Side-chain edits in an antibody Fv against a DUF3022 domain-containing protein

The starting design was an antibody Fv modelled against a DUF3022 domain-containing protein. All structures were computer-generated, and every effect on binding was predicted from them rather than measured.

Target sequence: MDDYQYDCASAEFGELARVICDLFPEQTRFAERADEAGRLLSVHWLAMRFGATPRKTTLDVRFTSAALRRYLALKPMQRARSHAVLRAYVEATLGSLEERHAAGETVPRETTLELGDEFA

Starting design: VH: EVQLVESGGGLVQPGGSLKLSCAASGFDFSDYRMNWVRQAPGKGLEWVARIRMKSENFDTYYADSVKDRFTISRDDSKNTAYLQMNNLKTEDTAVYYCARTPPKTSRGFEYWGQGTLVTVSS VL: QTVVTQEPSLTVSPGGTVTLTCGSSTGAVGFLYTANWVQQKPGQAPRGLIGSTDDKVSGTPARFSGSLLGGKAALTLSGVQPEDEAEYYCLLSRGRSFVFGGGTKLTVL

Folding the sequences together gives this model.
């Protein structure tokens, strides 16, 4: 089993997962999902807790339909800016959660980050 | 038998360059991530660099202390990892170990080589 | 920059129990950081003991266990043997960030 697991139907979501995968623990799972609000990259990892009971933790990265459509229209060589934006927003989100965790706060089991015009 | 054998260490002046090799045998090299870890004389361990597998696009990672000066690479056809070290400084003096990142069900840095000494001195 | 802190030295009697800890300056272990434990005996190359915080490397004696303790990684030795006298390094990792602690010198008296 690879340290990271990718369950992404499109090559593009697989690429988006690889842009951010190294921000998460090894054995983090990445899945492409869709619902009525749009398409998202769902990121799942286990946060180890005191007393050895792991807690499933999820970050959902949701892309607005318009932003995703613009991204998909870019040639691969043109996607670097969008990848940098994705990475920066995920880094900021994880940093905030990590500060709360370090302060002893209960962090949410699920967090959603929505990306629109800033992404593409 | 799993073996990792480092070579290429030696004495070099500050500003110089050196290339280390890590020859692997006894396992399927292409299925492992490879690492360089160094230990200055009388000091602790310092992770230096990692290179991922072909299926992971051979992505490379570096410690800040060596970024832009060191380049890790691999040749899977030769079962060998490399560390190209440029613009060497006296603080780079250390024994350099290679270590494989364990298989996919991994248990940390299971196997290490014997190390090769790099001395950077005027 | 992440600093990884370990006790500089600890002493334990043969048959005793000792716990080594490993903490990060930038985040709690167990949220985004995982730990590996490495043993180095005098004059020898290092060897792996624990990966992914609590997964034993093949051949790691049963008396070694990895866990979390108060936001830190912990390595517990129960029933310590004289041959466990060594330096123990923690490696904290998250994606591209891999940082060794300074090591704990364990003395068995």
């Amino acid at each position: 089993m690879d340290d990271y697991q990718y369950d992404c139907a499109s090559a593009e979501f697989g690429e988006l997962a690889r842009v951010i995968c190294d921000l998460f623990p090894e054995q983090t799972r990445f899945a492409e999902r869709a619902d009525e609000a749009g398409r998202l990259l769902s990121v799942h990892w286990l946060a180890m807790r005191f007393g050895a009971t792991p807690r499933k933790t999820t970050l959902d990265v949701r892309f607005t339909s318009a932003a995703l459509r613009r991204y998909l229209a870019l040639k691969p060589m043109q996607r670097a800016r969008s990848h940098a934006v994705l990475r920066a927003y995920v880094e900021a989100t994880l940093g905030s959660l990590e500060e709360r965790h370090a302060a002893g706060e209960t962090v949410p089991r699920e967090t959603t980050l929505e990306l629109g015009d800033e992404f593409a | 038998e799993v073996q990792l054998v480092e070579s290429g260490g030696g004495l070099v002046q500050p500003g110089g360059s050196l290339k280390l090799s890590c020859a692997a045998s006894g396992f399927d090299f292409s299925d492992y991530r490879m690492n360089w870890v160094r230990q200055a004389p009388g000091k602790g361990l310092e992770w230096v660099a990692r290179i991922r597998m072909k299926s992971e696009n051979f992505d490379t990672y570096y410690a800040d202390s060596v970024k832009d000066r060191f380049t890790i690479s691999r040749d899977d056809s030769k079962n060998t990892a490399y560390l190209q070290m440029n613009n060497l400084k006296t603080e780079d003096t250390a024994v350099y170990y290679c270590a494989r990142t364990p298989p996919k069900t991994s248990r940390g840095f299971e196997y290490w080589g014997q190390g090769t000494l790099v001395t950077v001195s005027s | 920059q992440t600093v990884v802190t370990q006790e500089p030295s600890l002493t334990v009697s043969p048959g005793g129990t000792v716990t080594l800890t490993c903490g990060s300056s930038t985040g709690a272990v167990g949220f985004l950081y995982t730990a590996n434990w490495v043993q180095q005996k005098p004059g020898q190359a290092p060897r792996g003991l624990i990966g992914s915080t609590d997964d034993k490397v093949s051949g790691t004696p049963a008396r070694f266990s990895g866990s979390l303790l108060g936001g830190k990684a912990a390595l517990t030795l129960s029933g310590v043997q004289p041959e466990d006298e060594a330096e123990y390094y923690c490696l904290l990792s998250r994606g591209r960030s891999f940082v060794f602690g300074g090591g704990t010198k364990l003395t068995v008296l």

Numbering is sequential along each chain. Binder residues are marked HC (heavy chain) or LC (light chain), and unmarked residues belong to the target.

The light chain made most of the initial interface. In CDR-L1, LC Phe31 lay against Trp45, Leu97, Glu98 and His101, and LC Leu32 against Pro25, Trp45 and Leu94. In CDR-L3, LC Arg94 formed a salt bridge with Glu98, and LC Arg96 another with Asp22. HC Arg33 paired with Asp3, and HC Arg50 with Glu26. Each round edited the best design so far, called the parent sequence.

1. The LC Gly95Glu and LC Arg96His variant underperformed the parent sequence in predicted binding. Both original CDR-L3 residues had hydrogen-bonded to the Asp22 backbone. The variant could not be placed reliably, but removing a salt-bridging arginine and adding an acid near Asp22 plausibly spoiled the charge match.

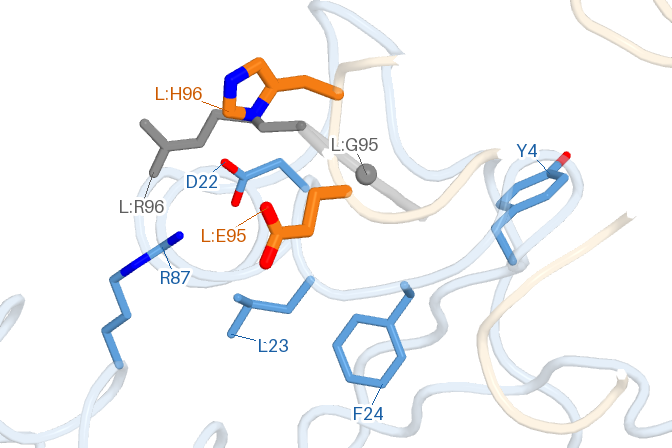
LC Gly95Glu and LC Arg96His, with old side chains gray, new ones orange, and target residues including Asp22, Leu23 and Arg87 blue. Only one of the repeated predictions is pictured each time, with dashes for its possible hydrogen bonds; the text goes by what most predictions agree on, which may be fewer bonds.

2. For LC Phe31Val with LC Arg94Met, predicted affinity declined from the parent sequence. No dependable pose emerged. Losing the aromatic ring against Trp45 and Leu97, the charge paired with Glu98, or both could account for the decline.

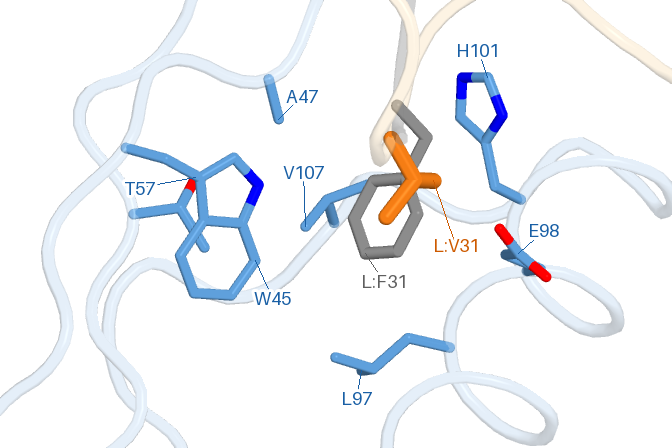
LC Phe31Val, with target residues including Trp45, Leu97, Glu98 and His101.

3. Following LC Gly30Thr, the complex showed greatly improved predicted binding, and the edit was carried forward. The CDR-L1 glycine had made a backbone hydrogen bond to Met48. In a shifted pose, threonine hydrogen-bonded to Glu98 and rested against Glu98 and His101, while LC Phe31 gained a backbone hydrogen bond to His101. This grip on the target helix apparently outweighed the loss of the salt bridge between HC Arg33 and Asp3.

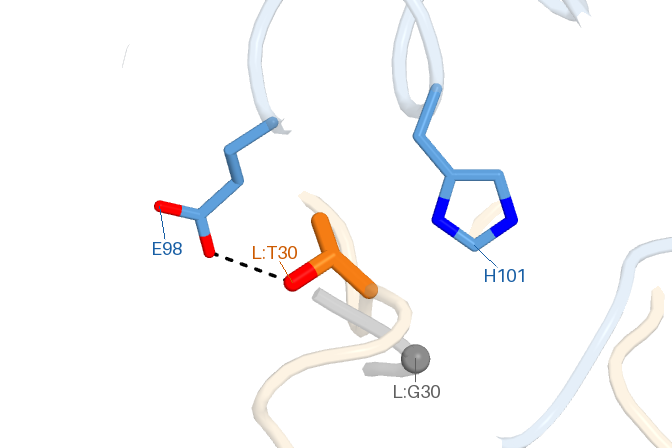
LC Gly30Thr with target Glu98 and His101, the old binder superimposed on the new pose.

4. The LC Thr34Leu and LC Ala35Gln variant was predicted to roughly keep the affinity of the parent sequence, and was not adopted. Both CDR-L1 positions had only grazed the target. Leucine now leaned on Pro25, while glutamine found no lasting partner and LC Ser52 lost contact with Met48. Small gains and losses may have cancelled.

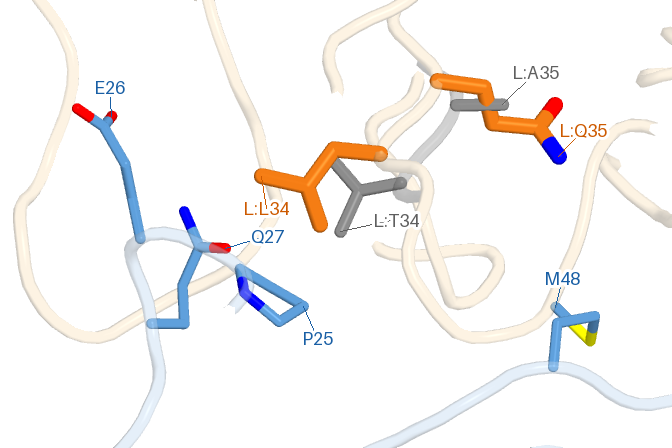
LC Thr34Leu and LC Ala35Gln, with target Pro25, Glu26, Gln27 and Met48.

5. Carrying LC Thr30Tyr and LC Leu32Val, the binder was predicted to bind far worse than the parent sequence. Its pose was uncertain. Tyrosine may have been too bulky for threonine's place beside Glu98, or valine too short to replace leucine against Trp45 and Leu94.

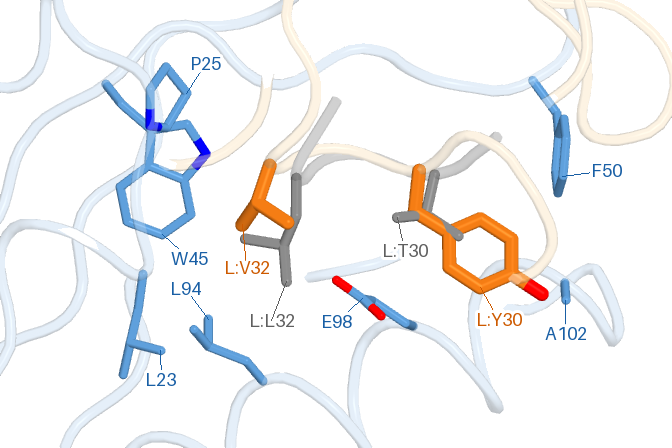
LC Thr30Tyr and LC Leu32Val, with target residues including Trp45, Phe50, Leu94 and Glu98.

6. The LC Ala35Leu variant was expected to bind more tightly than the parent sequence, and replaced it. Alanine had scarcely reached Met48, whereas leucine packed against it, probably a better match for that nonpolar loop side chain. Neighbouring LC Thr34 gained a hydrogen bond to the Glu26 backbone, although LC Phe31 lost its backbone bond to Trp45.

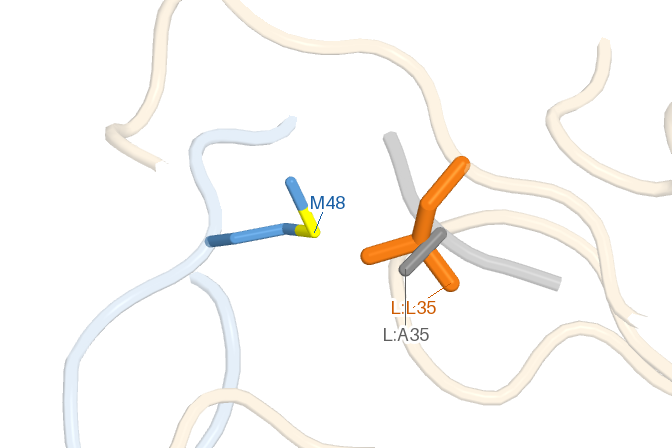
LC Ala35Leu, with target Met48.

7. The HC Asn57Phe and LC Gly95Arg variant outperformed the parent sequence in predicted binding, and both edits were kept. In CDR-H2, phenylalanine lay against Arg18, which asparagine had only brushed. In CDR-L3, glycine's faint contact with Asp22 gave way to an arginine that packed against Leu23 and formed a salt bridge with Glu91, despite the positive Arg87 nearby. Either edit, or both, could have supplied the gain.

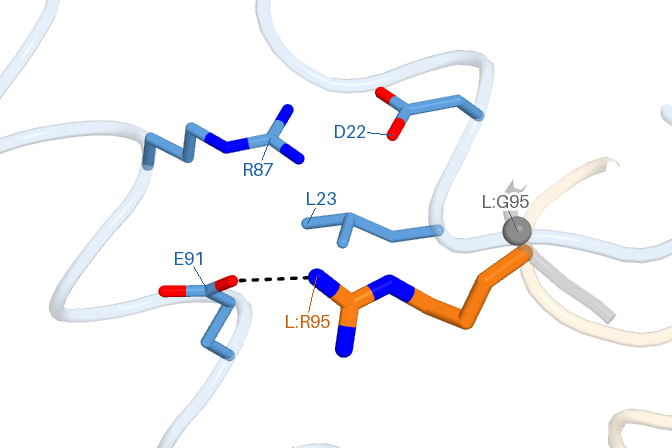
LC Gly95Arg, with target Asp22, Leu23, Arg87 and Glu91.

8. For HC Asp59Arg with LC Asp54Ile, computed affinity fell below that of the parent sequence. The CDR-H2 position traded its salt bridge with Arg18 for one with Asp2, and HC Phe57 also left Arg18. In CDR-L2, isoleucine kept aspartate's contact with Pro54. Releasing Arg18 was a plausible cost, though the edits were not separated.

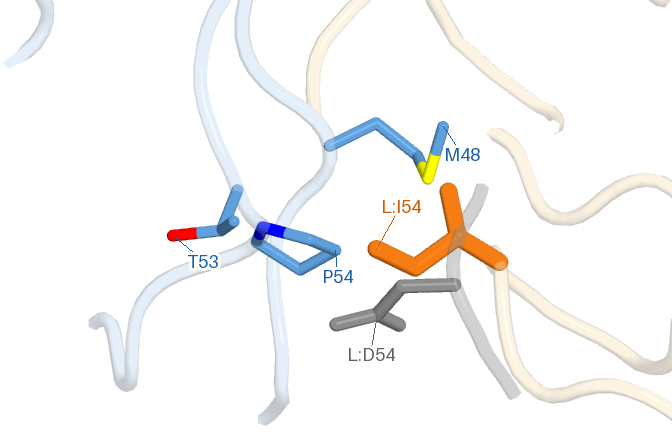
LC Asp54Ile, with target Met48, Thr53 and Pro54.

9. Following LC Leu35Asp, the modelled complex showed severely impaired binding. Aspartate hardly reached Met48, where leucine had packed, and CDR-L2 lost contacts with Met48 and Pro54. A short, charged side chain appeared ill suited to this hydrophobic patch.

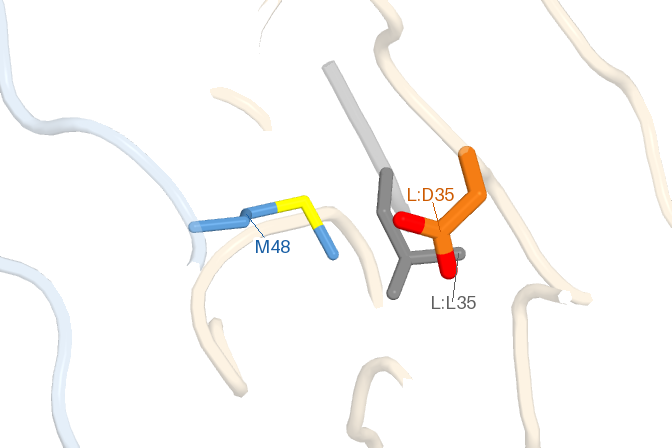
LC Leu35Asp, with target Met48.

10. The HC Asp59Asn variant was predicted to lose affinity. The salt bridge to Arg18 disappeared, and asparagine made no persistent contact. Because the two side chains are similar in size, this pointed to the negative charge as the useful feature, consistent with round 8.

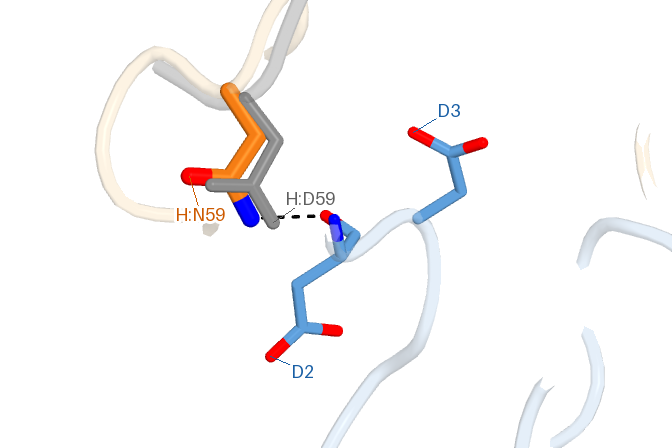
HC Asp59Asn with target Asp2 and Asp3, the old binder superimposed on the new pose.

11. Carrying HC Pro103Tyr, the binder was computed to bind worse than the parent sequence. The CDR-H3 proline had only skimmed Gln27, whereas tyrosine packed against Tyr4 and hydrogen-bonded to its backbone. These added contacts did not explain the decline; proline may have helped shape the loop.

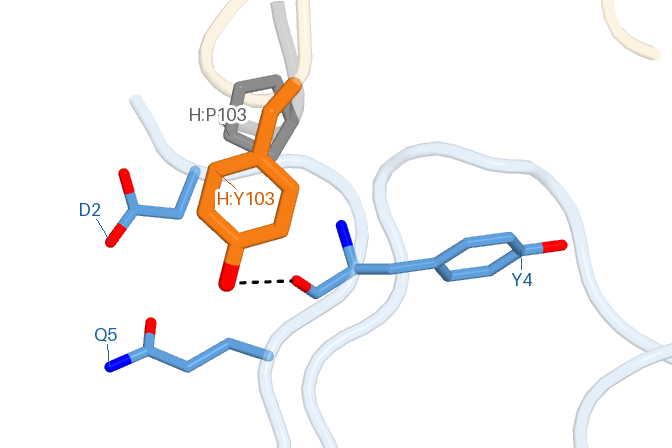
HC Pro103Tyr, with target Asp2, Tyr4 and Gln5.

12. The LC Tyr33Glu variant was expected to bind far less tightly than the parent sequence. The CDR-L1 tyrosine had lightly touched Pro25, Met48 and Glu98. Glutamate put a negative charge near Glu98, and repulsion may explain why LC Ala28 and LC Thr30 lost their packing against Ala102 and His101, respectively.

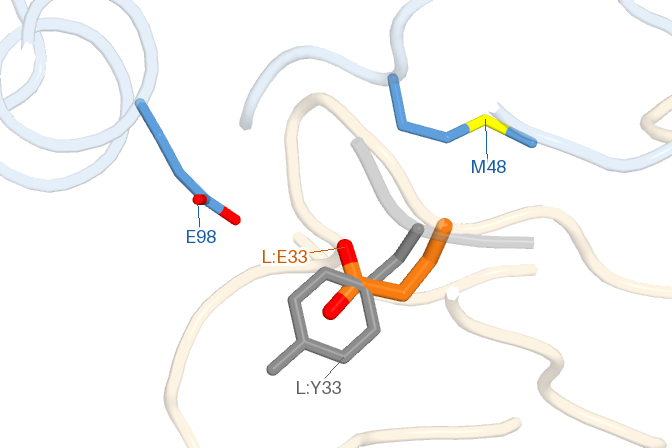
LC Tyr33Glu, with target Met48 and Glu98.

13. The LC Thr30Met and LC Asp54Tyr variant fell far short of the parent sequence in predicted binding. Methionine touched Phe50 and His101 but lacked threonine's hydrogen bond to Glu98, and LC Leu32 also left Glu98. Tyrosine kept the Pro54 contact and added Met48. A looser hold on the helix was a possible cause, though neither edit was tried alone.

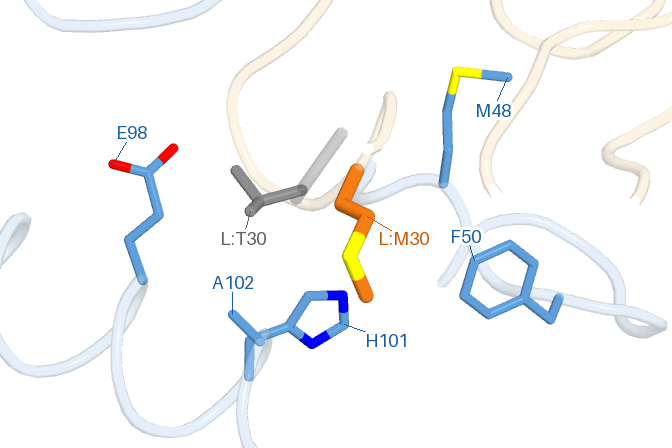
LC Thr30Met, with target residues including Phe50, Glu98 and His101.

14. For HC Pro103Val with LC Phe98Tyr, predicted affinity declined from the parent sequence. Valine's backbone hydrogen-bonded to Gln27, which proline had merely brushed. The CDR-L3 tyrosine preserved phenylalanine's packing against Glu26 and added a hydrogen bond. The contacts left the outcome unexplained, although this variant, like that of round 11, lacked the proline.

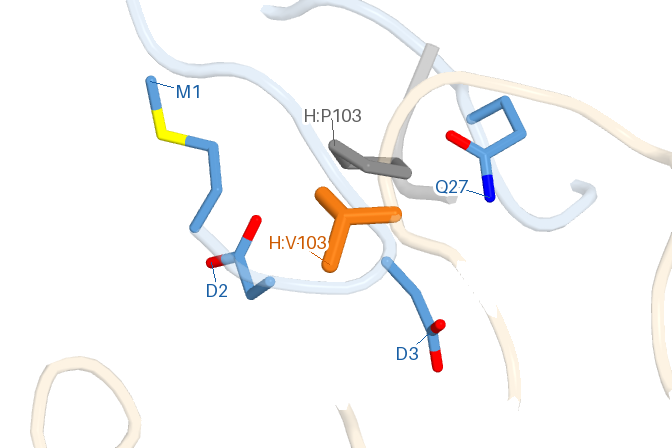
HC Pro103Val, with target Met1, Asp2, Asp3 and Gln27.

15. Following HC Thr105Glu, the complex showed greatly weakened predicted binding. The CDR-H3 threonine had hydrogen-bonded through its backbone to Gln27, while glutamate made only glancing contact. The longer, charged side chain may have disfavoured the loop geometry that this bond required.

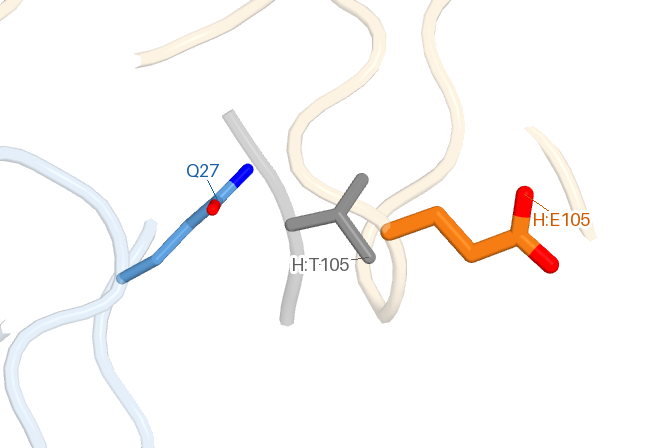
HC Thr105Glu, with target Gln27.

16. The HC Gly108Ser and LC Thr30Gly variant was predicted to lose much affinity. HC position 108 made no stable contact before or after. At LC position 30, glycine gave up Glu98 and His101 and returned to the Met48 backbone. Since this reversed round 3, the missing threonine was the likelier cause.

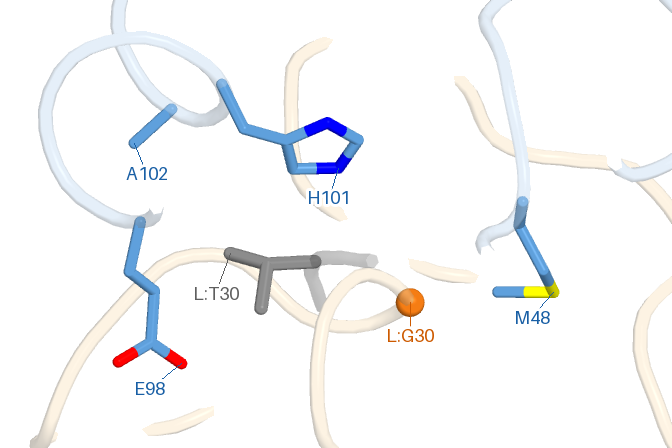
LC Thr30Gly, with target Met48, Glu98, His101 and Ala102.

17. Carrying LC Arg94Asn, the binder was predicted to bind far worse than the parent sequence. The salt bridge to Glu98 vanished, and asparagine only grazed Phe24, Pro25 and Glu26. The pose shifted and LC Thr30 also lost Glu98, suggesting that the arginine had helped hold CDR-L1 against the helix.

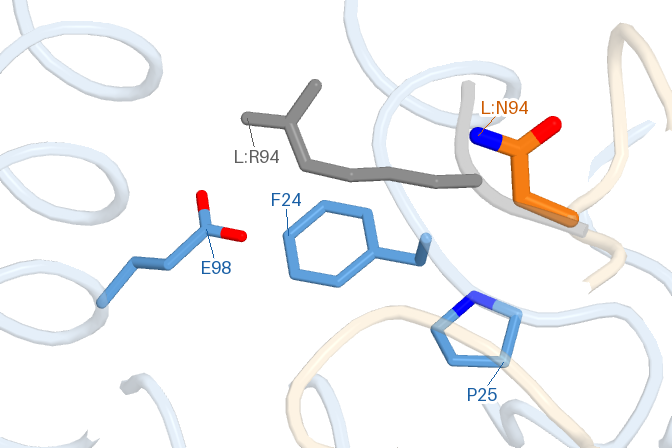
LC Arg94Asn, with target Phe24, Pro25 and Glu98.

The best design overall came from round 7. It combined HC Asn57Phe with LC Gly30Thr, LC Ala35Leu and LC Gly95Arg, and was predicted to bind far better than the start, with a confidently modelled interface.

Final design: VH: EVQLVESGGGLVQPGGSLKLSCAASGFDFSDYRMNWVRQAPGKGLEWVARIRMKSEFFDTYYADSVKDRFTISRDDSKNTAYLQMNNLKTEDTAVYYCARTPPKTSRGFEYWGQGTLVTVSS VL: QTVVTQEPSLTVSPGGTVTLTCGSSTGAVTFLYTLNWVQQKPGQAPRGLIGSTDDKVSGTPARFSGSLLGGKAALTLSGVQPEDEAEYYCLLSRRRSFVFGGGTKLTVL

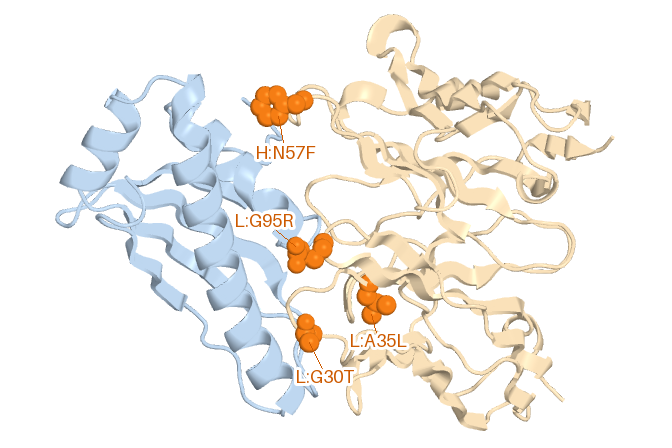
The whole final complex, with the target pale blue, the binder pale orange, and side chains that differ from the start as orange spheres.

The predictions favoured a binder anchored around target Glu98 and His101, with a small hydrogen-bonding threonine at LC position 30 and a positive arginine at LC position 94. Beside them, aromatic LC Phe31 and aliphatic LC Leu32 covered the hydrophobic surface of Trp45, Leu94 and Leu97. Met48 was best matched by a nonpolar leucine at LC position 35.

Elsewhere, the predictions favoured acidic HC Asp59 opposite Arg18, and keeping HC Pro103 and HC Thr105 near Gln27. HC Phe57 against Arg18 and LC Arg95 against Glu91 were supported only as a pair. The changes to avoid were acids at LC positions 33 and 35 or HC position 105, removal of the charges paired with Glu98 and Arg18, and probably glycine or bulky residues at LC position 30.